# Mutating a nanobody against a regulator of ribonuclease activity B domain-containing protein

The target is a regulator of ribonuclease activity B domain-containing protein from the Bacteroidota/Chlorobiota group.

Target sequence: MDYNKRLLRELNARVLELININGNDYESKPIRFHFYSKDENQATNLSIELYEMGGKIKPVVKFEDRWSIVAEFNNIQIEKNDIDNFTDVMVSLAEEFDCSYDGWETEM

Starting nanobody, the first baseline, numbered sequentially: QVQLVESGGGLVQAGGSLRLSCAASGFEISRSSMAWYRQAPGKEREWVAAIFKRATSAKYADSVKGRFTISRDNAKNTVYLQMNSLKPEDTAVYYCYVFGGQGYWGQGTQVTVSA

Predicted complex (target, then binder):
């Protein structure tokens, strides 16, 4: 496992720990993945792909010098293995569209 | 009803090749993003390769780049994983997955690579 994948695993584990510390039942909560891009066309293309993958897409908006993409999924189990597997795909998907993956969150 | 059925696994010597198939029913693979995952004994399931609906290229985990190729045959509604230059570390159960409003896993097919 390379350094970047190890870091991703560590961040996923930390977010999951924070959810558990708050005592939340998270197994049915939506998960939102965050991305950004300096290219509006690529941000739009990524948002369309995420929509077709089953995501609910918030409006793509410009903030400072980049475009923000947020996709919400309701079909992912909030547990380490499923999160790790899905975030691996999200990183690779972002790279395909020359976008950057920026993490995930869920309601508390 | 969505179903994914993997086949083509087996025992192969290191350096050999296998082609896995994932036959899909209940949806059209041409309109879907799909992936292969694998799980070795005692390890967590890991992503291997993906083919995205709108992307022009497939994506691969670093451990398999240059050796594995994901492809699809829309006429047969089937996704393939061509695995070349196999190593003992590739020994695992391989699973097909489809993204969507409700994602679906196949049952898996065993690949065993002997030294």
């Amino acid at each position: 496992m390379d350094y970047n994948k190890r870091l991703l695993r560590e961040l996923n584990a930390r977010v999951l720990e924070l959810i558990n510390i708050n005592g939340n039942d998270y197994e049915s909560k939506p998960i939102r993945f965050h991305f950004y891009s300096k290219d509006e066309n690529q941000a739009t293309n990524l948002s369309i792909e995420l929509y077709e993958m089953g995501g609910k897409i918030k409006p793509v908006v410009k903030f400072e010098d980049r475009w923000s993409i947020v996709a919400e999924f309701n079909n992912i189990q909030i547990e380490k293995n499923d999160i790790d597997n899905f975030t691996d795909v999200m990183v690779s998907l972002a790279e395909e569209f020359d976008c950057s993956y920026d993490g995930w969150e869920t309601e508390m | 009803q969505v179903q994914l059925v993997e086949s083509g696994g087996g025992l192969v010597q290191a350096g050999g090749s296998l082609r896995l198939s994932c036959a899909a029913s209940g949806f059209e693979i041409s309109r879907s993003s799909m992936a292969w995952y694998r799980q070795a004994p005692g390890k967590e399931r890991e992503w291997v390769a993906a083919i995205f609906k709108r992307a022009t290229s497939a994506k691969y985990a670093d451990s398999v780049k240059g050796r594995f190729t994901i492809s699809r045959d829309n006429a047969k509604n089937t996704v393939y994983l061509q695995m070349n230059s196999l190593k003992p570390e590739d020994t695992a159960v391989y699973y097909c997955y489809v993204f969507g409003g409700q994602g679906y896993w196949g049952q898996g097919t065993q690949v065993t690579v002997s030294a």

Every structure and every change in binding described here is a computed prediction, not a measurement.

## Trial 1: S33G/S57R/Y97G

Does S33G/S57R/Y97G improve affinity? No, predicted affinity drops, so the baseline stays. Binder S33 in CDR1 and S57 in CDR2 hydrogen-bond to target E49 and E96, while Y97 in CDR3 rests against target F86. The glycines remove two of those side chains, and arginine is much longer than serine. The variant has no reliable pose, and any of the three could be responsible.

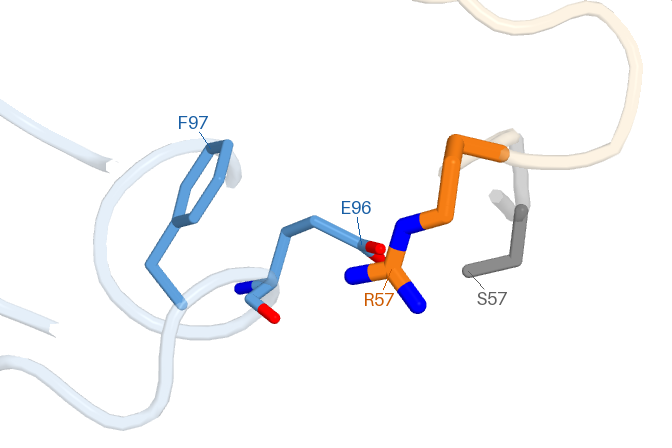
S57R near target E96 and F97, laid onto the earlier pose, with the old side chain gray, the new one orange and target residues blue. In every panel, a dashed line is a polar contact in that particular model; a bond that most other predictions lack is treated as absent in the text.

## Trial 2: T56N/Y97F

Should T56N/Y97F be considered a gain-of-binding variant? No, it is predicted to lose binding and is dropped. Binder T56 in CDR2 bonds to target E96 through a backbone group, and phenylalanine keeps the ring that meets target F86. Both changes look mild, yet no dependable pose emerges, and the old contacts do not explain why.

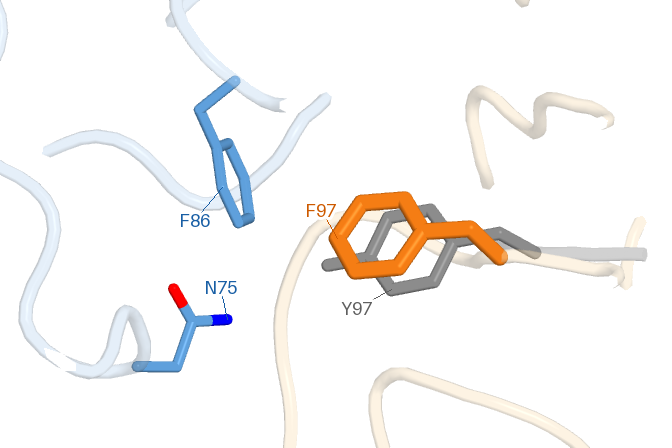
Y97F beside target N75 and F86.

## Trial 3: A55G/T56R

Is the effect of A55G/T56R on affinity positive, negative or null? Positive in the prediction, and this becomes the baseline. Binder A55 leaned on target E96, whereas G55 only grazes E96 and F97, and R56 keeps the backbone hydrogen bond to E96. Nearby, binder R54 gains packing on target F97, and S57 adds a backbone bond to E96. Glycine's flexibility may let CDR2 settle against this helix, though neither mutation is tested alone.

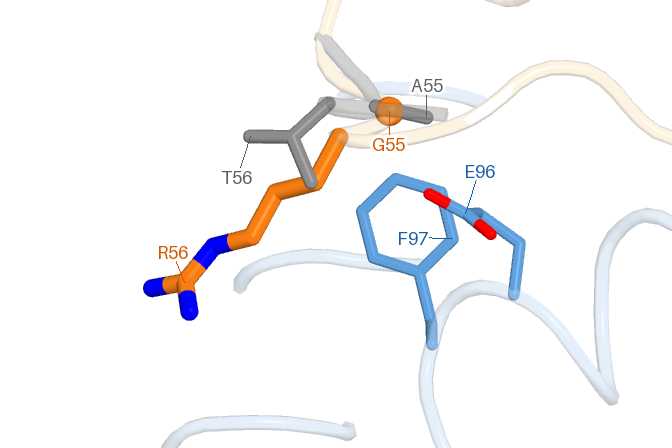
A55G/T56R beside target E96 and F97.

## Trial 4: R54W/S57N/G100P

If R54W/S57N/G100P were the only difference from the baseline, would binding remain the same? No, it is expected to decrease, and the baseline holds. The binder shifts to another pose. Its R54 had a salt bridge to target E52 and contacts with I48, E49 and F97, but W54 lies against target G54. Binder N57 loses the bonds to E96 and just brushes E52. In CDR3, P100 trades a backbone bond with target M53 for packing on Q77, perhaps because proline has no amide hydrogen to donate.

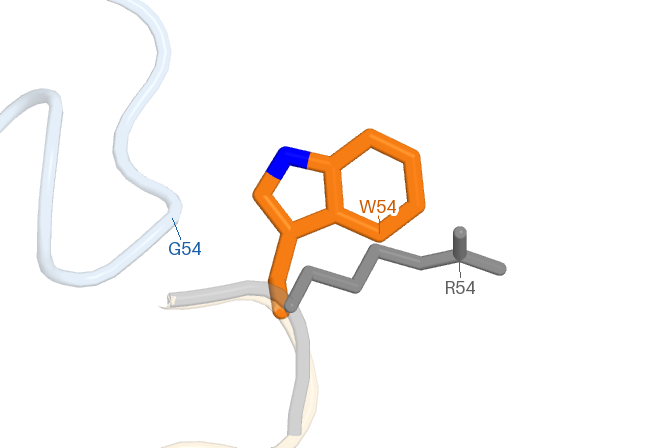
R54W with target G54, the old binder laid onto the new pose.

## Trial 5: S57T

How does S57T compare with the baseline? It probably outperforms it in predicted binding, and it is kept. Threonine retains serine's hydroxyl, and binder position 57 still makes both its backbone and side-chain hydrogen bonds to target E96. These unchanged contacts do not account for the gain.

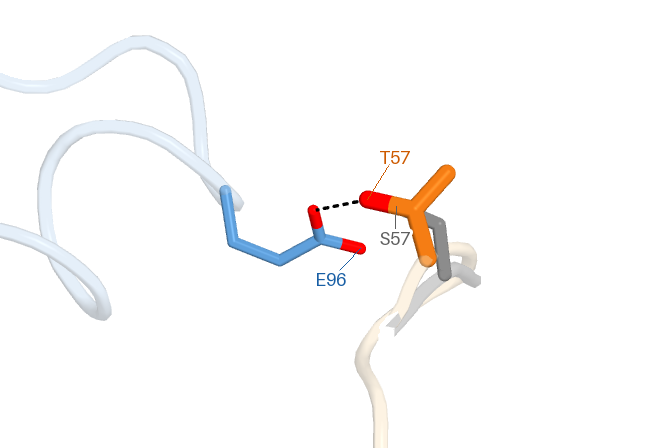
S57T beside target E96.

## Trial 6: S33Y/F99P/G103D

Could you say whether S33Y/F99P/G103D improves affinity? No, computed affinity falls sharply, and the variant is discarded. Binder S33 bonds to target E49 and touches M53, F99 in CDR3 covers M53, F86 and V89, and G103 skims N75. No trustworthy pose remains. Tyrosine may crowd a small site, and proline may leave the hydrophobic patch bare.

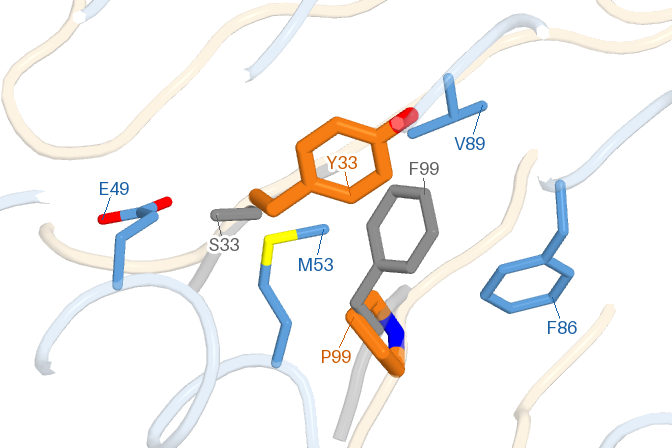
F99P and S33Y laid onto the earlier pose, with target E49, M53, F86 and V89.

## Trial 7: R54L/G55R/F99M

Is R54L/G55R/F99M a gain-of-binding variant? No, it loses a great deal of predicted binding and is set aside. Leucine cannot form binder R54's salt bridge to target E52, arginine adds bulk where G55 grazes E96 and F97, and methionine lacks the ring F99 lays on M53, F86 and V89. With no credible pose, these possible causes cannot be separated.

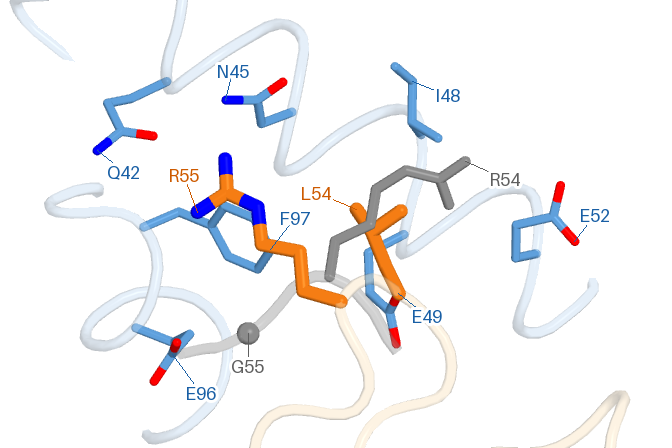
R54L/G55R with target Q42, N45, I48, E49, E52, E96 and F97.

## Trial 8: S32R/G101E/G103H

Is the effect of S32R/G101E/G103H positive, negative or null? The predicted effect is positive, and all three enter the baseline. Binder G103 hardly reached target N75, but H103 packs against this loop residue and hydrogen-bonds to it. Binder position 101 stays marginal, brushing target M53 and G54 instead of G54 and N75. Position 32 has no stable contact either way, and framework W47 loses its packing on target S92. Histidine's polar ring suits an asparagine and is a plausible, unproven source of the gain.

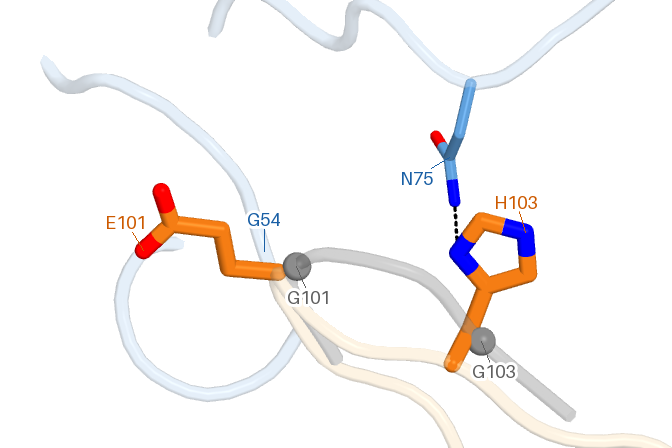
G101E and G103H with target G54 and N75.

## Trial 9: K53A/A58G/Q102E

With K53A/A58G/Q102E as the only difference, would binding remain the same? No, modelled binding increases, giving a new baseline. In CDR2, binder A53 gives up lysine's packing and salt bridge with target E52 but keeps the backbone bond to E49. Binder positions 58 and 102 have no lasting contact before or after, while F52 gains packing on target S92. The salt bridge seems dispensable, perhaps because exposed charges are already well solvated.

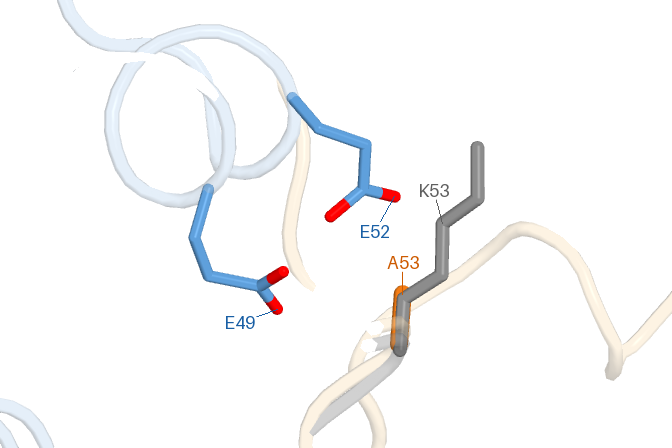
K53A beside target E49 and E52.

## Trial 10: F52Y/G55P

How does F52Y/G55P measure up against the baseline? It is predicted to underperform it by a wide margin and is not kept. Binder F52 in CDR2 nestles among target M53, V89, S92, L93 and E96, while G55 skirts E96 and F97. The variant finds no convincing pose. Tyrosine may push a hydroxyl into a largely hydrophobic site, and proline may force a backbone shape the loop cannot accommodate.

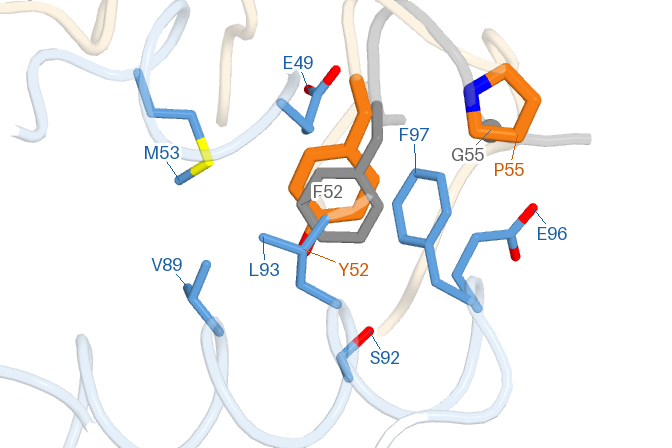
F52Y/G55P with target E49, M53, V89, S92, L93, E96 and F97.

## Trial 11: F52M

Does F52M improve affinity? No, predicted affinity drops steeply, so F52 stays. Methionine keeps target M53 and L93 and reaches E49, but lets go of V89, S92 and E96. Binder R54 also loses target F97, and R56 and T57 lose their backbone bonds to E96. This single mutation suggests that hydrophobicity is not enough: the ring's shape seems to hold CDR2 in position.

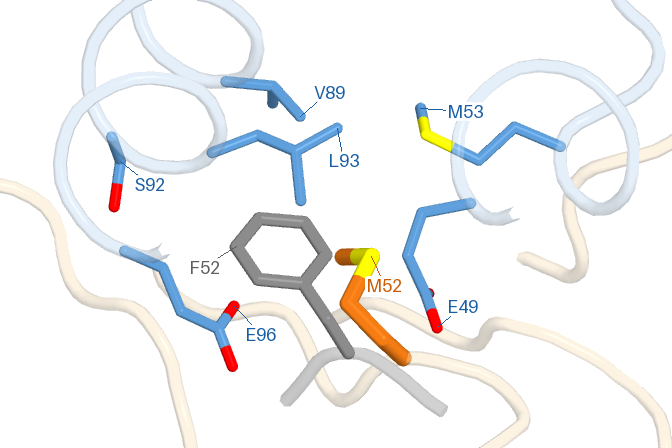
F52M with target E49, M53, V89, S92, L93 and E96.

## Trial 12: F99L

Should F99L count as a gain-of-binding variant? No, the computed loss is large, and F99 stays. Phenylalanine spans target M53, F86 and V89, whereas leucine reaches only V89. Binder G100 loses its backbone bond to M53, and W47 exchanges packing on target N85 for S92. A broad ring appears necessary to bridge this patch.

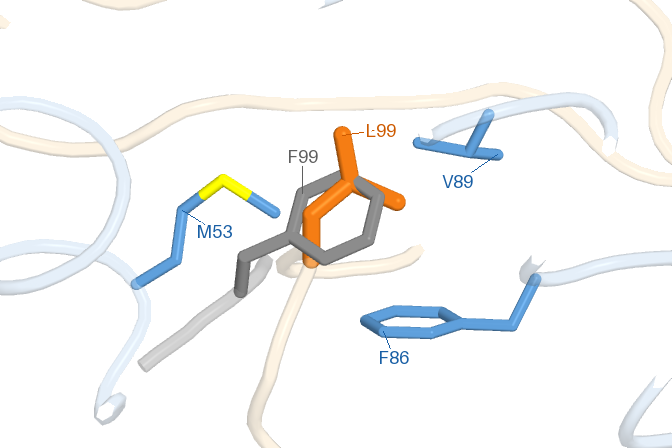
F99L with target M53, F86 and V89.

## Trial 13: R31S

Is the effect of R31S positive, negative or null? Essentially null in the prediction, so the baseline is unchanged. Arginine and serine at this CDR1 position both make only glancing contact with target E52. A positive charge near a glutamate seems to add little unless the two actually pair.

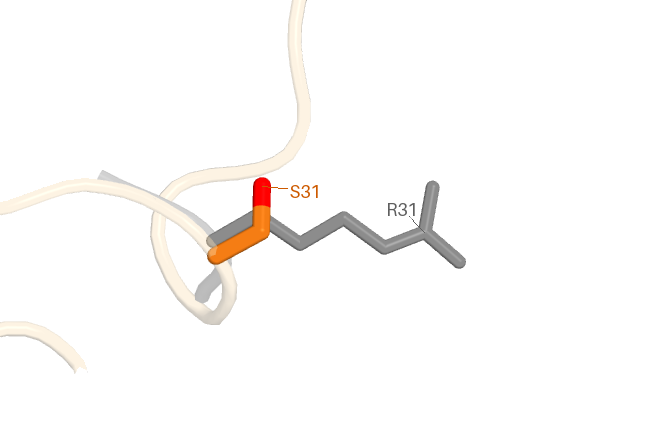
R31S, with no target residue close enough to be drawn.

## Trial 14: F52W/A53N

If F52W/A53N were the only change, would binding remain the same? No, it is expected to decrease greatly, and the pair is dropped. Binder W52 keeps phenylalanine's partners except target S92, and N53 adds a hydrogen bond to E52 while keeping the backbone bond to E49. In the framework, R45 gains a salt bridge to target D82 and W47 gains S92. However, binder S33 loses M53, and T57 loses its backbone bond to E96. The larger ring may displace the loops, and new contacts do not guarantee a better fit.

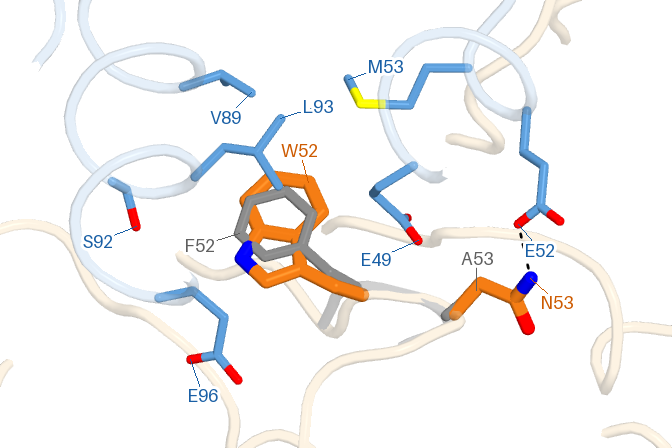
F52W/A53N with target E49, E52, M53, V89, S92, L93 and E96.

## Trial 15: T57S

How does T57S compare with the baseline? It probably matches it in predicted binding, and T57 is retained. Both hydrogen bonds to target E96 persist, while binder E44 comes near the like-charged target E79. Since this reverses trial 5 at no clear cost, threonine's advantage may be modest or depend on its surroundings.

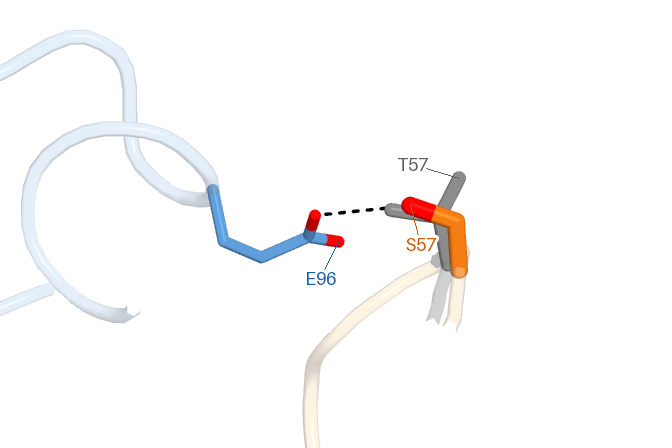
T57S beside target E96.

## Trial 16: F52L/R54S/R56M

Does F52L/R54S/R56M improve affinity? No, modelled affinity is far lower, and the baseline stands. Leucine removes binder F52's ring from the patch around target L93. Serine cannot reproduce R54's packing on target I48 and F97 or its salt bridge, now with E49. Methionine could in principle keep R56's backbone bond to E96, but there is no reliable pose in which to check.

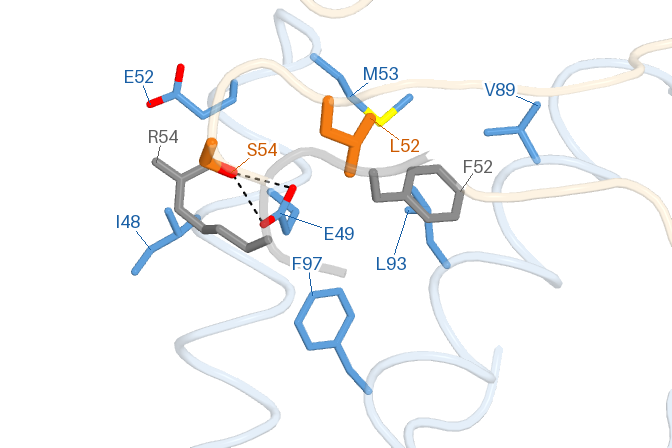
F52L/R54S with target I48, E49, E52, M53, V89, L93 and F97.

## What this target wants

The best design comes from trial 9 and carries S32R/K53A/A55G/T56R/S57T/A58G/G101E/Q102E/G103H. It is predicted to bind far better than the starting nanobody, with a confidently modelled interface.

Final sequence: QVQLVESGGGLVQAGGSLRLSCAASGFEISRRSMAWYRQAPGKEREWVAAIFARGRTGKYADSVKGRFTISRDNAKNTVYLQMNSLKPEDTAVYYCYVFGEEHYWGQGTQVTVSA

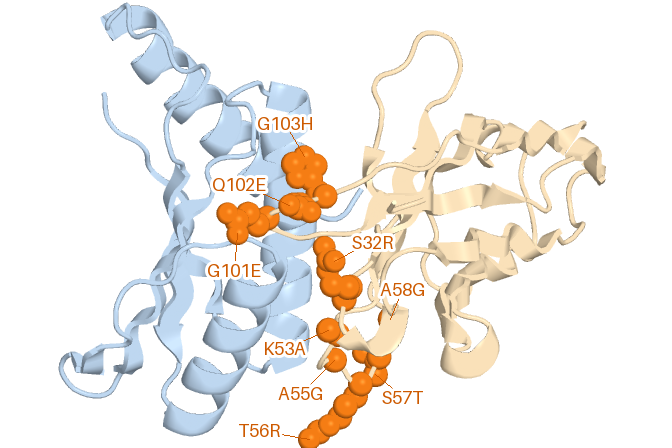
The final complex, with the target pale blue, the binder pale orange and side chains that differ from the start as orange spheres.

Above all, the predictions favor phenylalanine at binder positions 52 and 99, covering the helical surface formed by target M53, F86, V89 and L93. Every variant replacing either fares much worse, and single mutations confirm the sensitivity at both. Framework Y37, R45 and W47 extend the interface along target N81, N85, D88 and V89.

Around this core, the predictions favor small hydroxyl side chains at binder 33 and 57 for target E49 and E96. They also favor arginine at 54, glycine at 55 and 100, and histidine at 103 facing target N75, although the evidence for these and for S33 comes only from combined mutations. Charge at binder 31 and 53 appears dispensable. The changes to avoid are swapping either phenylalanine, even for another hydrophobic residue, and putting proline or bulk where the loops lie close to the target.